Client: The site on deoxyuridine 5'-triphosphate nucleotidohydrolase mixes hydrophobic side chains with charged groups and backbone, spread over strands and loops. How does a helical minibinder cover the greasy parts while satisfying the polar groups between them?

The target sequence is: MTEYTLKIKLLKEDAKLPQYAHDNDAGMDLFSTEDKIINPGKHALILTGISIELPENTEAQIRPRSGLALKNGVTVLNTPGTIDAGYRGEIGIILINHGEKNFQVEKGMKIAQMVIKPIVKVNIEEVKMLSESQRGKGGFGSTGK

The starting binder, 71 residues long, is: DPELEHELKQLLEIYEHQLGVADFYLKKTIRKFEQGDYAGALHAFNKYMEVVAYASSVAREIADVIRKLAQ

Consultant: We can compare each mutant with the reference, meaning the best design so far. All structures and binding effects here are computed predictions, not measurements. The binder starts with two helices against the site, the first supplying positions such as 14, 17 and 24, and the second 47, 51 and 54. I mark the target's residues as such; all others are the binder's.

Client: H17 rests on target L45, and F24 on target D84, G86 and Y87. Is H17→F + F24→L expected to increase affinity?

Consultant: No, a decrease is expected. The mutant has no reliable modelled pose, so its contacts are unknown. Leucine may cover the target loop less well than a flat ring, but either mutation could be responsible.

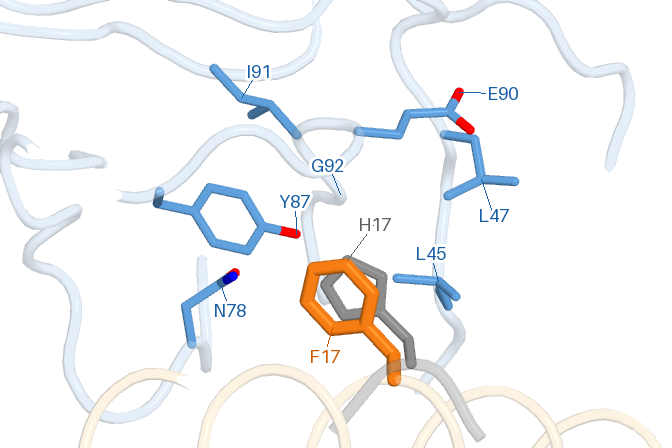
H17→F, with the old side chain gray, the new one orange, and target residues including L45, E90 and G92 blue. Dashes in these pictures mark polar contacts in a single prediction; a bond that most other predictions lack is treated as absent in the text.

Client: H6 grazes target I37, while E7 and E13 form salt bridges with target K42 and K36, respectively. Y54 hydrogen-bonds to target H43 and lies against target L77 and I94. Does H6→Q + E7→W + E13→R + Y54→Q give the target a stronger partner?

Consultant: No, a weaker one is predicted, and its placement is uncertain. Removing two acids that pair with lysines, along with a packed ring, offers several possible causes.

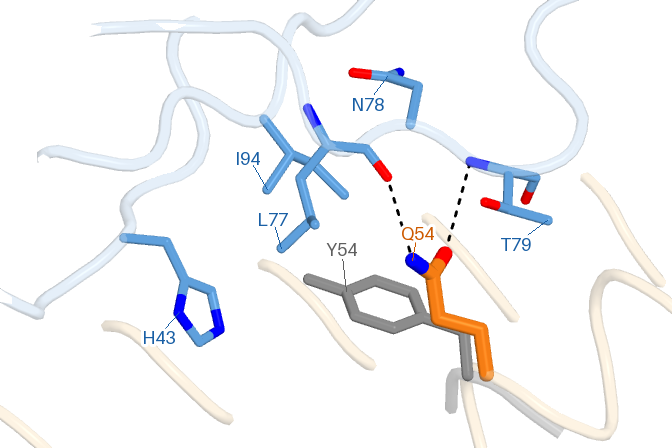
Y54→Q beside target H43, L77, T79 and I94.

Client: E7 pairs with target K42 and K28 with target D84; V21 touches target Y87, and V51 target P80. Does E7→R + V21→H + K28→S + V51→S retain, exceed or fall short of the reference's binding?

Consultant: It falls far short in the prediction, with no dependable pose. Plausibly, losing both salt bridges and putting a positive charge near a lysine adds to the cost of making two hydrophobic contacts polar.

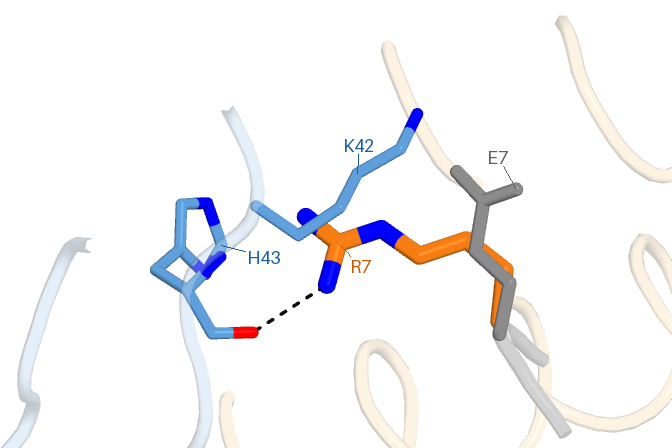
E7→R beside target K42 and H43.

Client: E13 pairs with target K36 but sits near the like charge of target E34, and Y54 covers target H43, L77 and I94. Would E13→Y + Y54→N mature affinity?

Consultant: No, it erodes predicted affinity sharply. The new contacts cannot be assigned, though asparagine is probably too short to span the surface that tyrosine covers.

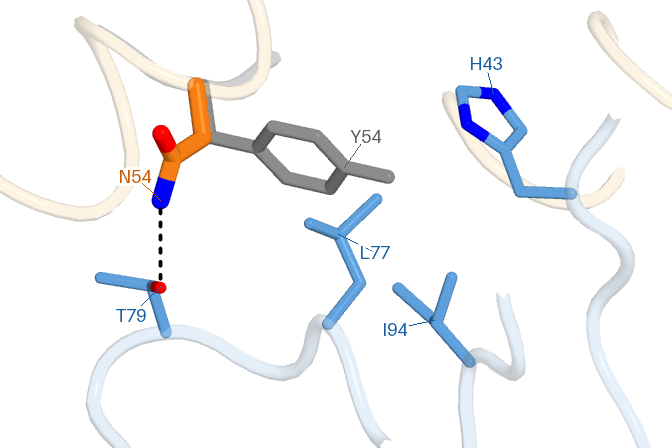
Y54→N with target H43, L77, T79 and I94.

Client: Q10 hydrogen-bonds to the backbone of target I37, and I14 nestles among target H43, A44, L45 and I94. Could Q10→M + I14→W cost the binder some grip?

Consultant: Yes, the modelled grip loosens greatly, and no clear pose emerges. Tryptophan may be too bulky for that spot, and methionine lacks glutamine's hydrogen-bonding amide.

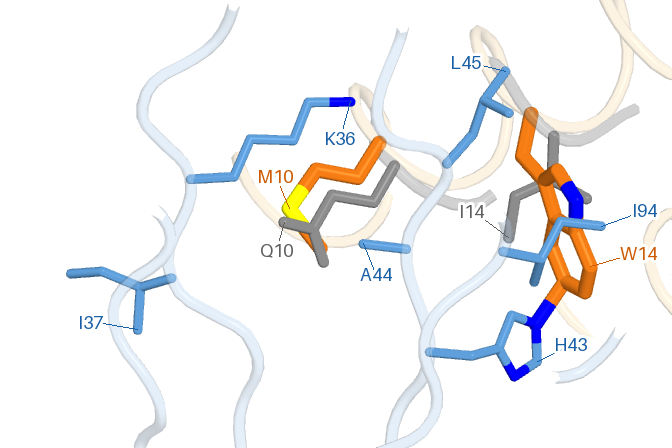
Q10→M + I14→W near target I37, H43, L45 and I94.

Client: L11 only brushes target H43, and H17 leans on target L45. Does L11→Y + H17→L lose or gain affinity?

Consultant: It is predicted to lose a great deal. Without a trustworthy pose, I can only suggest that the larger residue at 11 crowds the interface or that position 17 misses its polar ring.

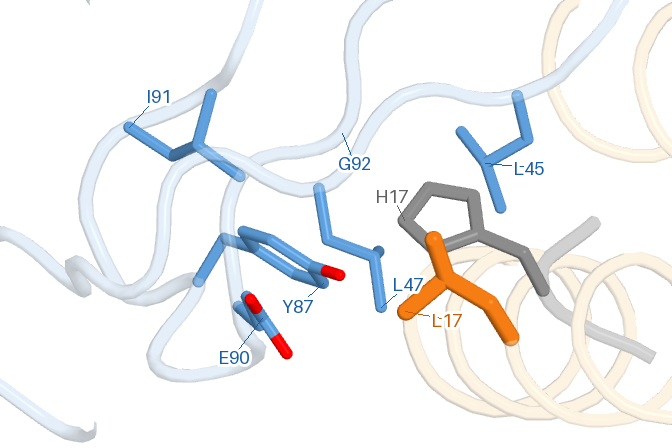
H17→L near target L45, Y87 and G92.

Client: I14 sits against target H43, A44, L45 and I94, while K47 touches target P80 and hydrogen-bonds to target T82. Should we expect I14→F + K47→V to increase affinity?

Consultant: No, a decrease is expected, and the arrangement is unresolved. A rigid ring may fit poorly at 14, and valine cannot replace lysine's hydrogen bond.

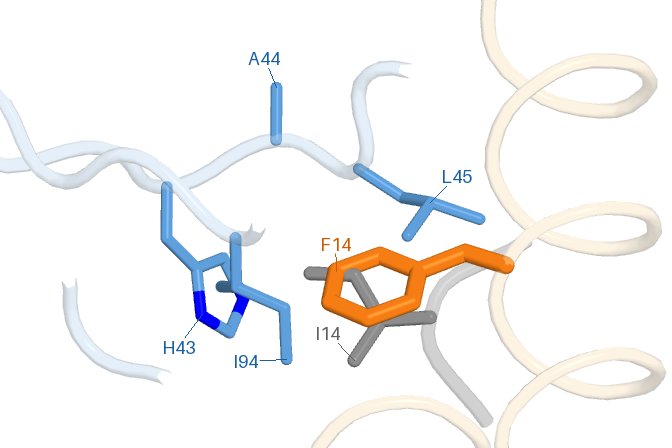
I14→F among target H43, A44, L45 and I94.

Client: Take Q10, bonded to the backbone of target I37, and I14 in that same cluster. Does Q10→Y + I14→W make a stronger partner?

Consultant: No, a much weaker one is predicted, again without a secure pose. Both mutants with tryptophan at 14 fare very badly, which suggests crowding, although both also give up Q10.

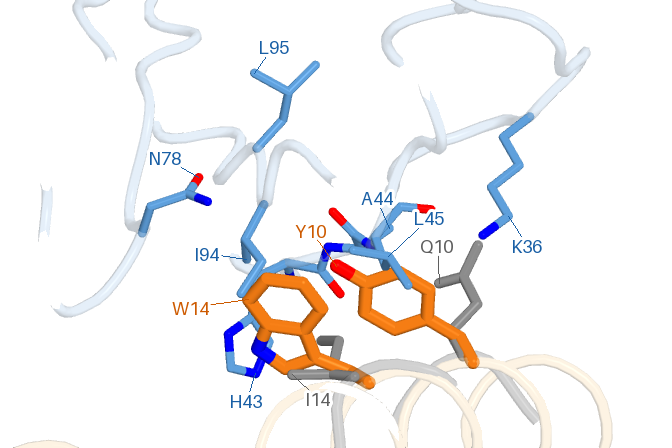
Q10→Y + I14→W, laid onto the reference's pose, near target K36, H43, L45 and I94.

Client: H6 makes only glancing contact with target I37, and H17 lies on target L45. How does H6→Y + H17→Y compare with the reference's binding?

Consultant: It exceeds it in the prediction and becomes the reference, so both tyrosines carry forward. Y6 hydrogen-bonds to the backbone of target I37. Y17 packs against target L45 and G92 and bonds to the backbone of target E90 and G92. Tyrosine's length probably brings a hydroxyl to backbone groups that histidine misses, though the credit cannot be divided.

Elsewhere, Q10 gains a hydrogen bond to target K36 and K47 settles against target D84, while V21 leaves target Y87 and Y25 loses its bond to target D84.

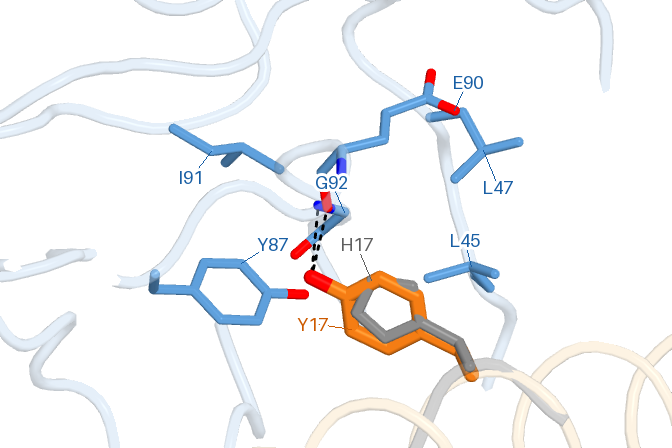
H17→Y with target L45, E90 and G92.

Client: In this reference, I14 still meets target H43, A44, L45 and I94, and K47 forms a salt bridge with target D84. Would I14→L + K47→L count as affinity maturation?

Consultant: No, computed affinity erodes. L14 misses target A44, and L47 merely skims target P80. Q18 also loses its bond to target T79, and V51 its packing on target P80. Both the altered branching at 14 and the missing charge at 47 may matter.

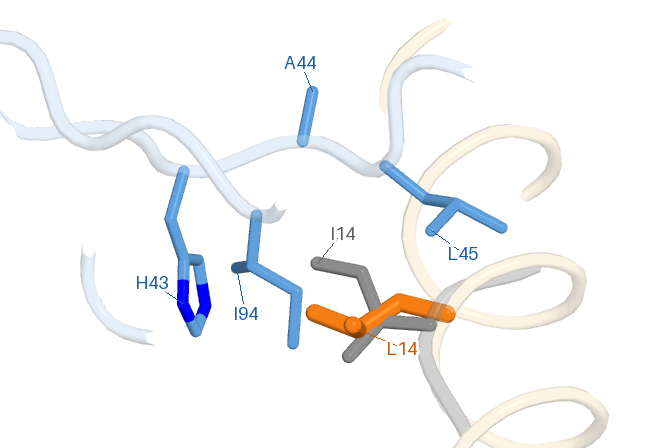
I14→L among target H43, A44, L45 and I94.

Client: E7 now rests against target K42, with I14 in its usual cluster. Could E7→Y + I14→H loosen the grip?

Consultant: Yes, the predicted grip loosens severely, leaving no convincing pose. Histidine is likely a poor substitute on a largely hydrophobic patch, and the acid beside the target's lysine is gone too.

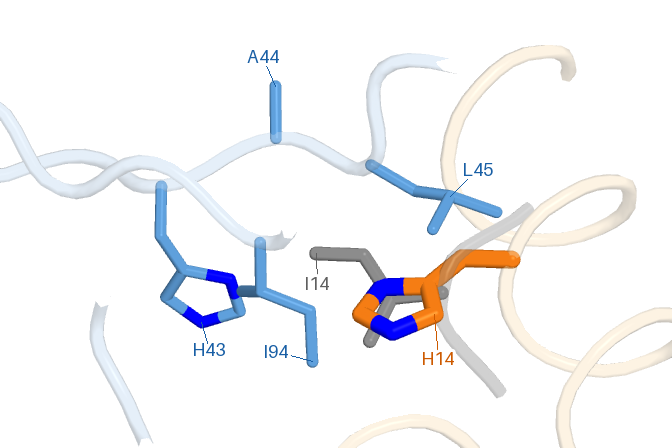
I14→H among target H43, A44, L45 and I94.

Client: Y25 covers target P80 and D84 and bonds to the backbone of target T82. Y54 contacts target H43, L77 and I94. Does Y25→T + Y54→N gain or lose affinity?

Consultant: It loses heavily in the prediction. T25 makes no lasting contact, and N54 trades the tyrosine's partners for packing and a hydrogen bond at target T79. Q18 also lets go of target T79 and I94. One new bond apparently cannot repay the loss of two large side chains.

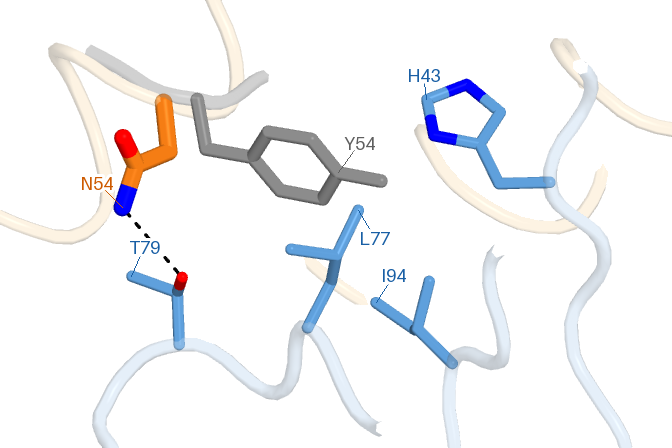
Y54→N beside target H43, L77, T79 and I94.

Client: E13 lies near target E34 while pairing with target K36, and K47 pairs with target D84. Is E13→M + K47→I expected to raise affinity?

Consultant: No, a drop is expected. M13 only grazes target E34, K36 and L45, and I47 rests on target P80. Giving up two salt bridges seems to outweigh any relief from repulsion.

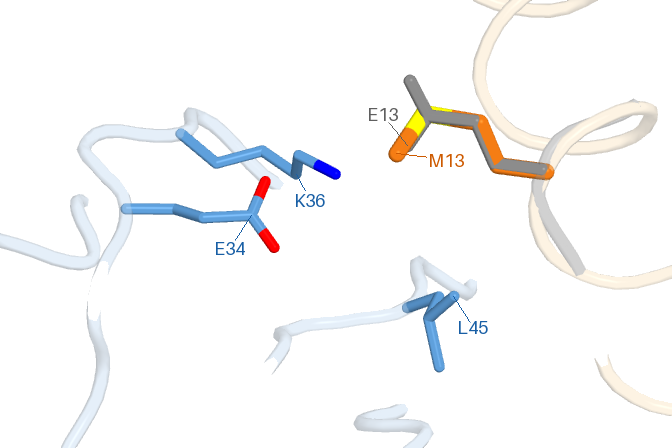
E13→M near target E34, K36 and L45.

Client: Q18 bonds to the backbone of target T79 and touches target I94, whereas F33, L42 and M49 have no consistent target contact. Does Q18→L + F33→K + L42→E + M49→R give the target a stronger partner?

Consultant: Yes, a stronger one is predicted, and all four mutations enter the reference. L18 only brushes target T79 and I94, and the three new charged residues make no steady contact. Y25 gains a hydrogen bond to target D84 and K47 one to target T82, while Y17 loses its bond to target E90 and Y54 its contact with target L77.

These contacts do not clearly explain the gain. Leucine's preference for helices or a more polar binder surface might help, but no mutation is isolated.

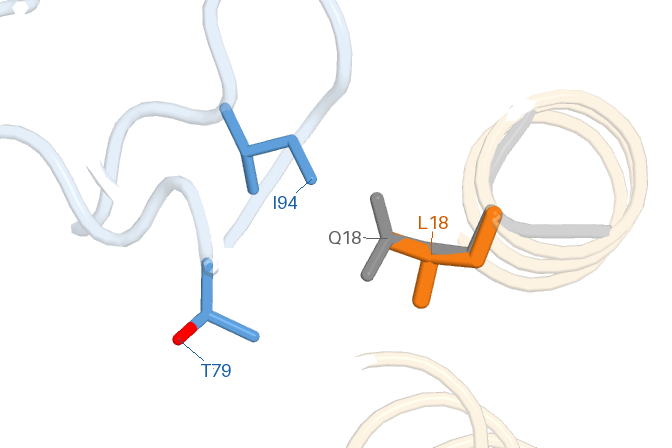
Q18→L beside target T79 and I94.

Client: Y6 bonds to the backbone of target I37, I14 fills its cluster, and V51 skims target T79 and P80. Y54 bonds to target H43 and touches target T79 and I94. Does Y6→V + I14→L + V51→L + Y54→F retain the reference's binding?

Consultant: It is predicted to fall short. V6 loses contact, and L14 again misses target A44. L51 meets target P80, and F54 lies on target L77 and I94 without bonding to target H43. Neighbouring contacts shift both ways, but the two lost hydroxyls and the altered fit at 14 plausibly outweigh the new packing.

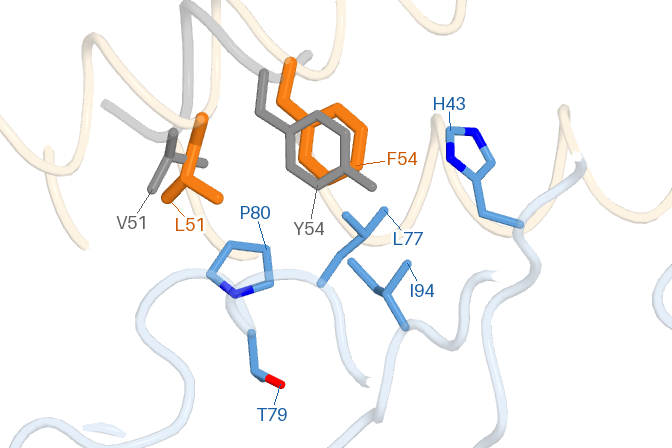
V51→L + Y54→F with target H43, L77, P80 and I94.

Client: F24 spans target D84, G86 and Y87, while V51 hardly reaches target T79 and P80. Would F24→I + V51→I be an affinity-maturing change?

Consultant: No, it erodes modelled affinity. I24 keeps only target Y87, and I51 has no stable contact. Y25 and K47 lose hydrogen bonds to the target loop, although the binder's own H43 gains one to target D84 and Y17 adds contacts. The broad ring at 24 may help seat its neighbours.

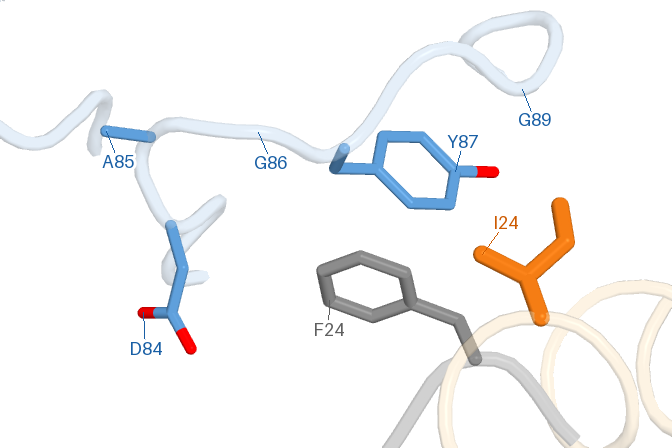
F24→I against target D84, G86 and Y87.

Client: Y17 lies on target L45 and G92, bonding to the latter's backbone, and F24 covers target D84, G86 and Y87. Could Y17→F + F24→L cost some grip?

Consultant: Yes, the computed grip loosens greatly. F17 keeps the packing but lacks the hydrogen bond, and L24 holds only target Y87. Y25 also slips off target P80, and K47 loses its bond to target T82. The hydroxyl at 17 and the ring at 24 probably both contribute, though this pair cannot separate them.

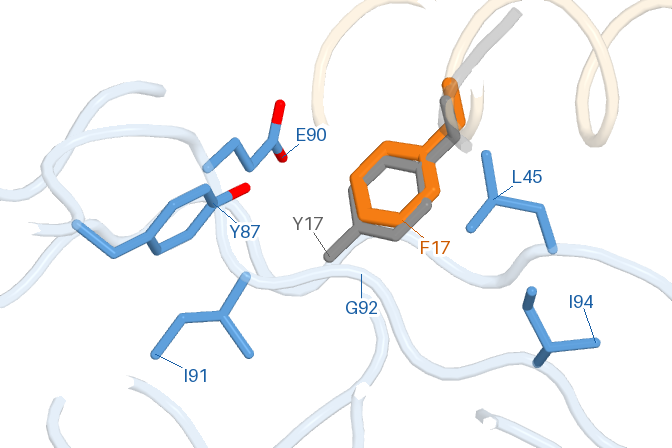
Y17→F near target L45, E90 and G92.

Client: Y25 rests on target P80 and D84 and bonds to the latter. Y54 bonds to target H43 and lies against target T79 and I94. Does Y25→F + Y54→R lose or gain affinity?

Consultant: Neither; predicted affinity is about the same, and the reference stays. F25 keeps the packing, while R54 hydrogen-bonds to target T79 and the backbone of target L77. K47 loses its bond to target T82. The ring may matter more than the hydroxyl at 25, and arginine seems long enough to find alternative partners at 54.

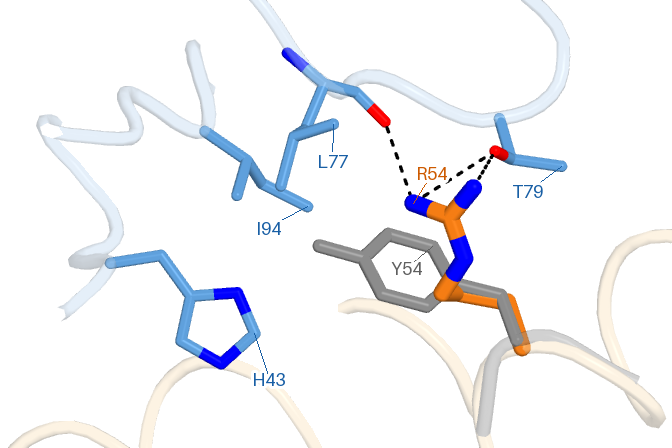
Y54→R with target H43, L77, T79 and I94.

Client: Which design comes out best overall?

Consultant: The one carrying H6→Y + H17→Y + Q18→L + F33→K + L42→E + M49→R. It is predicted to bind far better than the start, with a confidently modelled interface.

Its sequence is: DPELEYELKQLLEIYEYLLGVADFYLKKTIRKKEQGDYAGAEHAFNKYREVVAYASSVAREIADVIRKLAQ

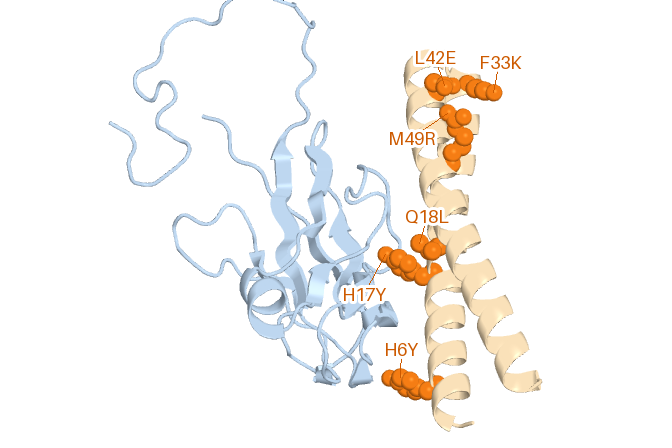
The whole final complex, with the target pale blue, the binder pale orange, and side chains that differ from the start as orange spheres.

Client: So what does this target want from a binder?

Consultant: Every mutant combines mutations, so the preferences at single positions are inferences. On the strands, the predictions favor isoleucine at 14 against target H43, A44, L45 and I94, with tyrosines at 6 and 17 reaching the backbone of target I37 and G92. Over the loop from target P80 to Y87, they favor aromatic rings at 24 and 25, and lysines at 28 and 47 to pair with target D84.

Position 54 appears to need a long side chain that can hydrogen-bond, either tyrosine or perhaps arginine. The favored design also keeps E7 beside target K42, Q10 and E13 on target K36, and E61 bonded to target H43.

The predictions argue against rings or even leucine at 14, aliphatic residues at 24, short polar residues at 25 and 54, and dropping the hydroxyl at 17. They also disfavor trading salt bridges for hydrophobic side chains that only skim the surface.